Side-chain changes in an antibody Fv modelled against clostridial acyl carrier protein

The target was acyl carrier protein from Clostridia.

Target sequence: MTIDKIKEVLADHLDMDTAGITSETTFDDLGIDSLETVEIMMELEDEFGIEISVADVGKTVGSLVEYIDSKKE

Starting Fv, numbered sequentially along each chain: VH: QVQLVQSGAEVKKPGASVKVSCKASGYTFTDSFINWMRQAPGQGLEWMGWISPKRGRPKYADKFQGRVTFTLDTSISTAYMELSRLRSDDTAVYYCARTKRGSGVFDYWGQGTLVTVSS VL: DVVMTQSPLSLPVTLGQPASISCRSSQSLLDINGNTYLHWYLQKPGQSPQLLIYKVSNRASGVPDRFSGSGSGTDFTLKISRVEAEDVGVYYCMQVLDGLATFGQGTKLEIK

Every structure and binding outcome described here came from computation rather than experiment.

The first trial introduced light-chain Ile32Leu in CDR-L1, where isoleucine rested against target Val57 and Gly58. The predicted verdict was no change in binding, and the starting design remained the baseline. Leucine only grazed target Lys59, suggesting that the exact fit against this target loop mattered little.

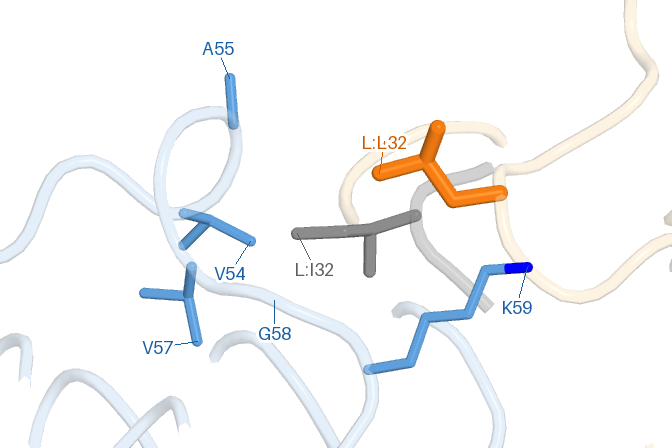
Light-chain Ile32Leu near target Val57, Gly58 and Lys59, with the old side chain gray, the new one orange and target residues blue. Dashes in these pictures mark polar contacts in a single prediction; only those that persist from model to model count as bonds in the text.

Heavy-chain Thr99Val altered a CDR-H3 residue that lay against target Leu35. The modelled complex seemed about as tightly bound, and threonine was retained. Valine, similar in size and branching, kept the Leu35 contact, so the hydroxyl appeared dispensable.

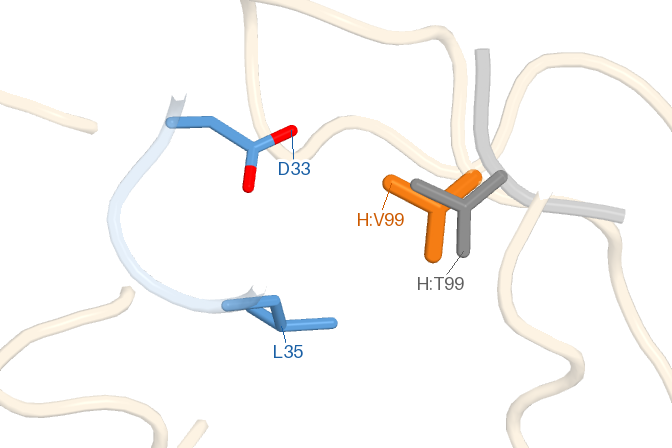
Heavy-chain Thr99Val beside target Asp33 and Leu35.

Light-chain Val96Ile lengthened a CDR-L3 side chain that also touched target Leu35. The change was predicted to be strongly affinity-enhancing and entered the baseline. Isoleucine kept that contact, and its backbone hydrogen-bonded to target Ser34. In the heavy chain, Trp50 and Arg101 reached target Glu39 and the Gly102 backbone bonded to target Glu36, although Lys54 lost its bond to the target Asp12 backbone. The extra carbon probably filled space around Leu35 and seated its helix more closely.

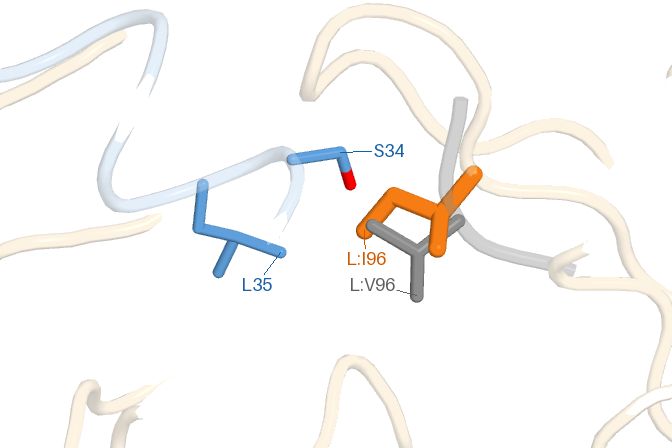
Light-chain Val96Ile beside target Ser34 and Leu35.

Light-chain Ile32Ser replaced an isoleucine that now only brushed target Val57, Gly58 and Lys59. The computed call was unfavorable. Serine retained a faint contact with Lys59, and light-chain Tyr37 lost contact with target Asp33. Since leucine had been tolerated, hydrophobic bulk here may have supported the surrounding loop.

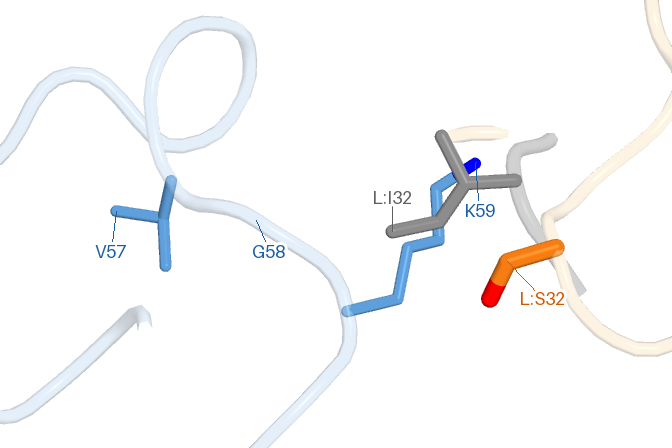
Light-chain Ile32Ser near target Val57, Gly58 and Lys59.

Heavy-chain Arg101His exchanged the CDR-H3 arginine that formed salt bridges with target Glu36 and Glu39. Calculations indicated that it disfavored complex formation. Histidine touched and hydrogen-bonded to Glu36, but both bridges disappeared, as did the bond from heavy-chain Gly102 to Glu36. A shorter, mostly neutral side chain apparently suited this acidic patch less well, despite new hydrogen bonds from CDR-H2.

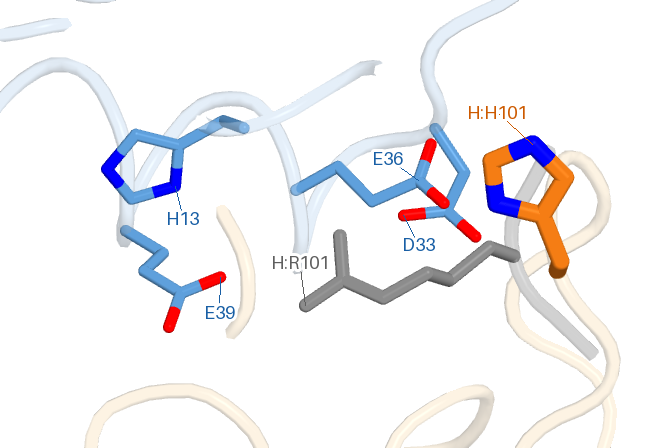
Heavy-chain Arg101His with target His13, Asp33, Glu36 and Glu39.

Heavy-chain Ser103Tyr placed a ring at a CDR-H3 position whose backbone hydrogen-bonded to target Asp33. Relative to the baseline, it lowered predicted affinity. The backbone bond persisted and tyrosine added no interaction, so the contacts did not explain the decline.

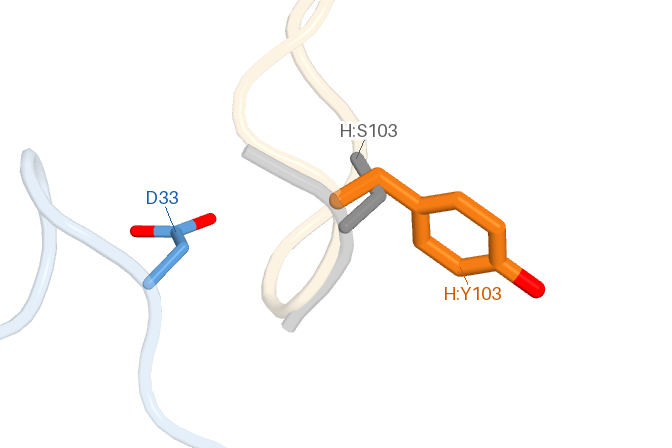
Heavy-chain Ser103Tyr beside target Asp33.

Light-chain Asp98Gly removed a CDR-L3 side chain that leaned on target Val54. The predicted verdict was impaired binding. Glycine merely skimmed target Ser34 and Val38. The lost Val54 contact, perhaps together with greater loop flexibility, was the likely cost.

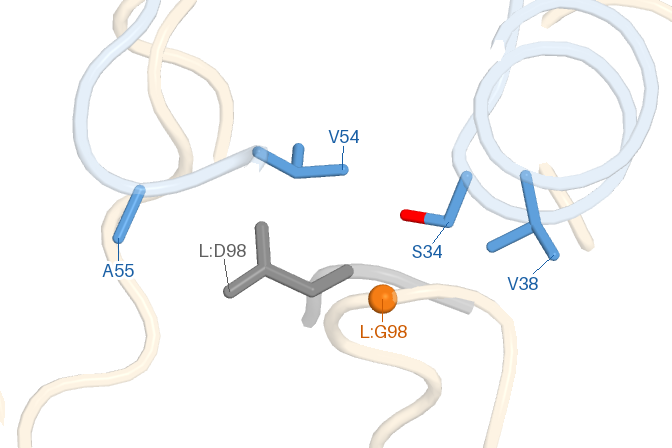
Light-chain Asp98Gly with target Ser34, Val38, Val54 and Ala55.

Heavy-chain Pro53Ala changed a CDR-H2 residue with no persistent target contact. The modelled complex seemed more tightly bound, and the change joined light-chain Val96Ile in the baseline. Alanine made no lasting contact either, but heavy-chain Trp50 now reached target Met42. Releasing proline's backbone constraint may have let the loop settle against the target.

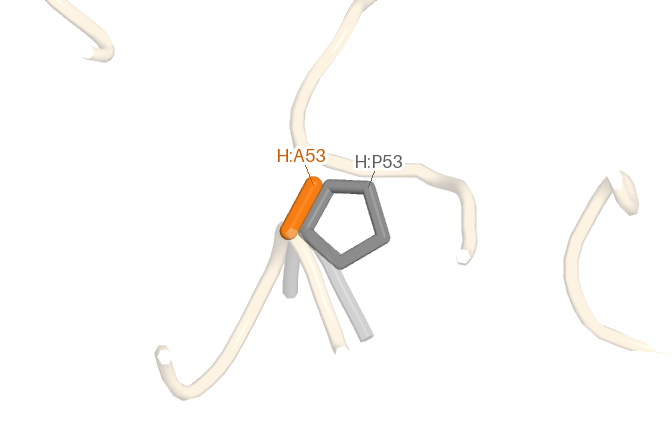
Heavy-chain Pro53Ala, with no target residue near enough to be drawn.

Heavy-chain Phe33Ile replaced the CDR-H1 ring lying across target Leu35, Glu36 and Glu39. The change was predicted to be strongly affinity-reducing. Isoleucine kept Leu35 and Glu39 but missed Glu36. Heavy-chain Lys54 also lost its links to target His13 and Asp15, while heavy-chain Arg55 shifted to a salt bridge with target Glu43. The flat ring probably covered the helix in a way that a branched side chain could not.

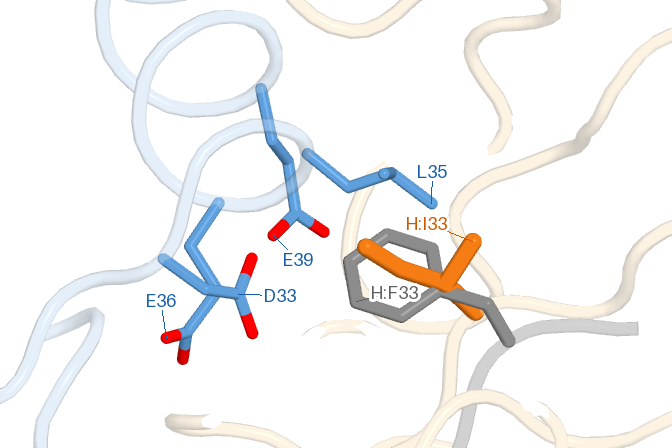
Heavy-chain Phe33Ile with target Leu35, Glu36 and Glu39.

Heavy-chain Trp50Arg put a charge in CDR-H2 where tryptophan spanned target Leu35, Val38, Glu39 and Met42. The computed call was highly unfavorable. The variant could not be placed reliably on the target, leaving its contacts unknown. Arginine was presumably a poor substitute for a broad ring on this largely hydrophobic patch, even on an acidic protein.

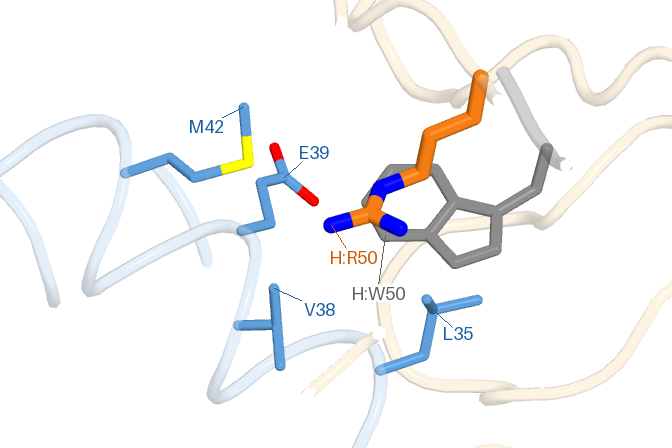
Heavy-chain Trp50Arg with target Leu35, Val38, Glu39 and Met42.

Heavy-chain Arg55Tyr altered a CDR-H2 residue resting on target His13 and Glu39. Calculations indicated that it disfavored association. Tyrosine kept both contacts, but heavy-chain Trp50 no longer touched Glu39. Removing a positive charge near the acidic surface may have contributed, although this arginine formed no salt bridge in the baseline.

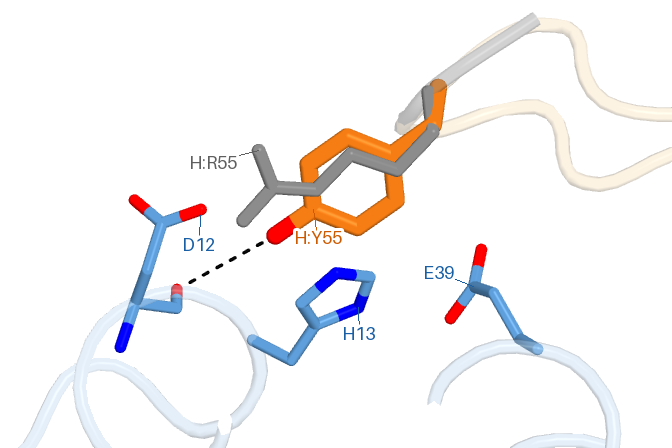
Heavy-chain Arg55Tyr with target Asp12, His13 and Glu39.

Light-chain Leu97Gln introduced a polar group at a CDR-L3 position in marginal contact with target Ser34. Predicted affinity fell below the baseline. Glutamine made the same faint contact, but light-chain Tyr37 parted from target Asp33 and Ser34, and heavy-chain Trp50 from target Met42. Leucine may therefore have helped position other binder residues.

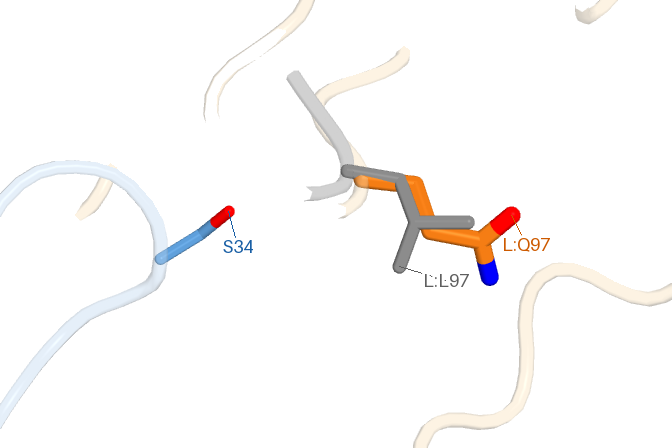
Light-chain Leu97Gln beside target Ser34.

Heavy-chain Gly102Ile added a branched side chain where the CDR-H3 backbone hydrogen-bonded to target Asp33 and Glu36. The predicted verdict was severe impairment. Isoleucine scarcely reached Asp33, both bonds vanished, and neighboring Arg101 lost its salt bridges. New contacts elsewhere did not compensate. Glycine's small size and backbone freedom probably allowed the loop's close approach.

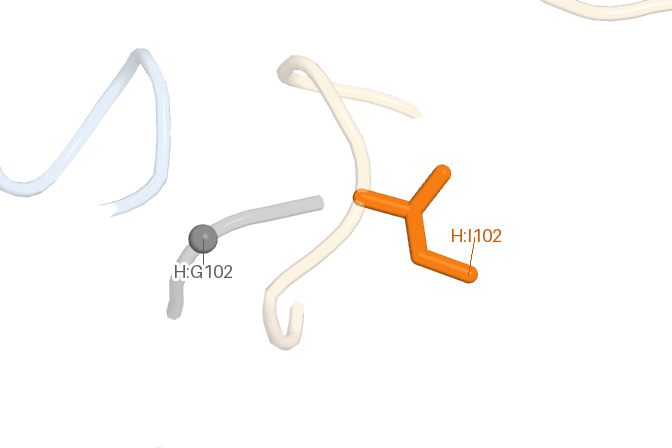
Heavy-chain Gly102Ile, with the old binder overlaid on the new pose and no target residue near enough to be drawn.

Heavy-chain Thr99Phe enlarged the CDR-H3 residue adjoining target Leu35. The modelled complex seemed far more loosely bound. Phenylalanine touched target Asp33 as well as Leu35, but heavy-chain Ser103 and Gly104 lost their backbone bonds to Asp33, and heavy-chain Trp50 lost target Met42. Given the tolerance for valine, excess bulk was the likely cause.

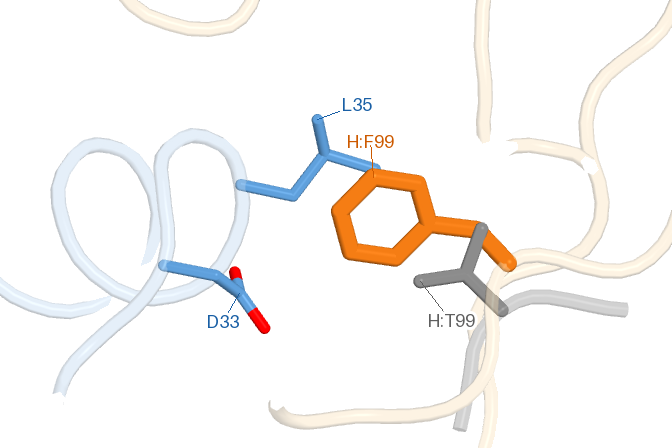
Heavy-chain Thr99Phe beside target Asp33 and Leu35.

Heavy-chain Phe33Tyr added a hydroxyl to the ring covering target Leu35, Glu36 and Glu39. The change was predicted to be affinity-reducing. Tyrosine preserved those contacts and hydrogen-bonded to Glu39 and the Glu36 backbone, while heavy-chain Arg55 lost contact with Glu39. The new bonds may not have repaid the cost of stripping water from the hydroxyl.

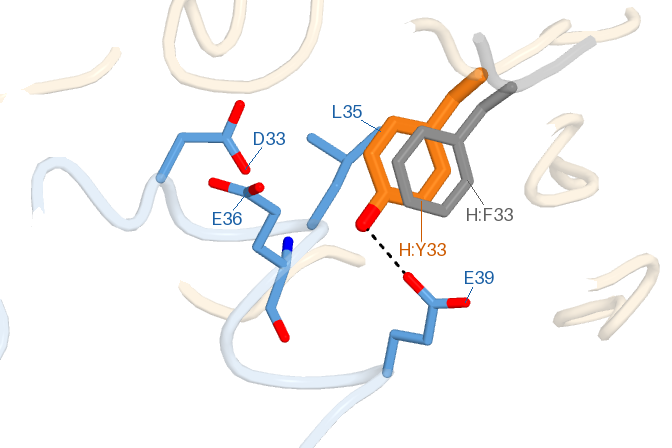
Heavy-chain Phe33Tyr with target Leu35, Glu36 and Glu39.

Heavy-chain Phe33Glu replaced that same ring, set against target Leu35, Glu36 and Glu39, with an acid. The computed call was highly unfavorable. Glutamate still touched Leu35 but sat near the like charge of Glu39. Heavy-chain Arg55 and Arg101 lost their hold on Glu39, and heavy-chain Gly102 its bond to target Asp33. Repulsion probably compounded the loss of the ring.

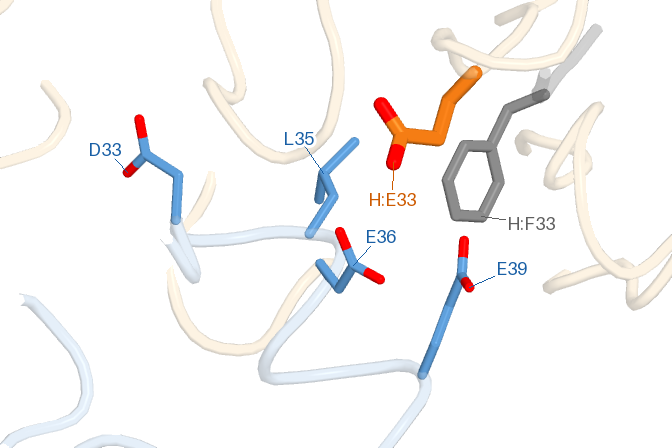
Heavy-chain Phe33Glu with target Asp33, Leu35, Glu36 and Glu39.

Heavy-chain Lys54Tyr exchanged a CDR-H2 lysine that formed a salt bridge with target Asp15 and a hydrogen bond to the target His13 backbone. Calculations indicated that it disfavored complex formation. Tyrosine simply lay against His13, which apparently did not make up for the lost polar interactions.

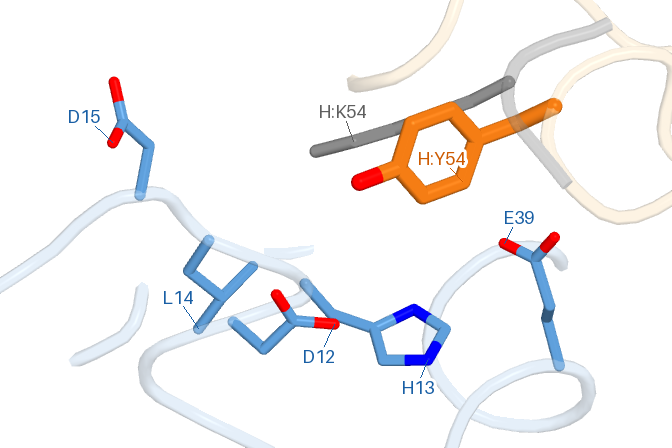
Heavy-chain Lys54Tyr with target Asp12, His13, Leu14 and Asp15.

The best design overall carried light-chain Val96Ile and heavy-chain Pro53Ala, and its predicted binding was far better than that of the starting Fv.

Final sequence: VH: QVQLVQSGAEVKKPGASVKVSCKASGYTFTDSFINWMRQAPGQGLEWMGWISAKRGRPKYADKFQGRVTFTLDTSISTAYMELSRLRSDDTAVYYCARTKRGSGVFDYWGQGTLVTVSS VL: DVVMTQSPLSLPVTLGQPASISCRSSQSLLDINGNTYLHWYLQKPGQSPQLLIYKVSNRASGVPDRFSGSGSGTDFTLKISRVEAEDVGVYYCMQILDGLATFGQGTKLEIK

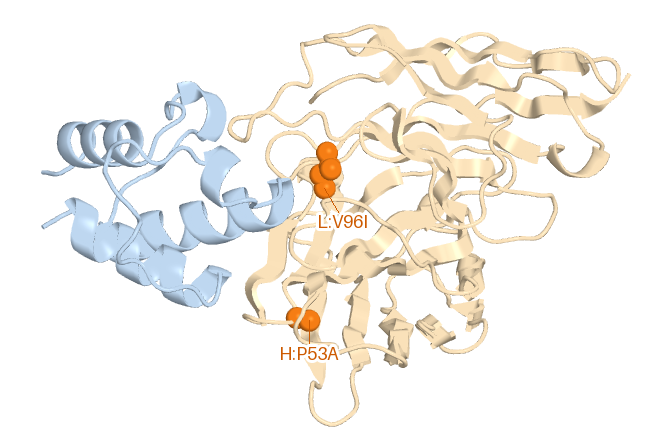
The whole final complex, with the target pale blue, the binder pale orange and the side chains that differ from the start as orange spheres.

The predictions favored a hydrophobic fit around target Leu35 and along its helix, supplied by heavy-chain Phe33 and Trp50, light-chain Ile96, and a compact threonine or valine at heavy-chain position 99. Around this core they favored positive charges, with heavy-chain Arg101 facing target Glu36 and Glu39 and heavy-chain Lys54 facing target Asp15, and arginine over tyrosine at heavy-chain position 55. Small residues were preferred at heavy-chain positions 102 and 103, whose backbone engaged target Asp33. Supporting positions did best with heavy-chain Ala53, light-chain Leu97 and Asp98, and isoleucine or leucine at light-chain position 32. The predictions disfavored added bulk in CDR-H3, charged or hydroxyl-bearing replacements for the central rings, and removal of positive charge beside the target's acidic surface.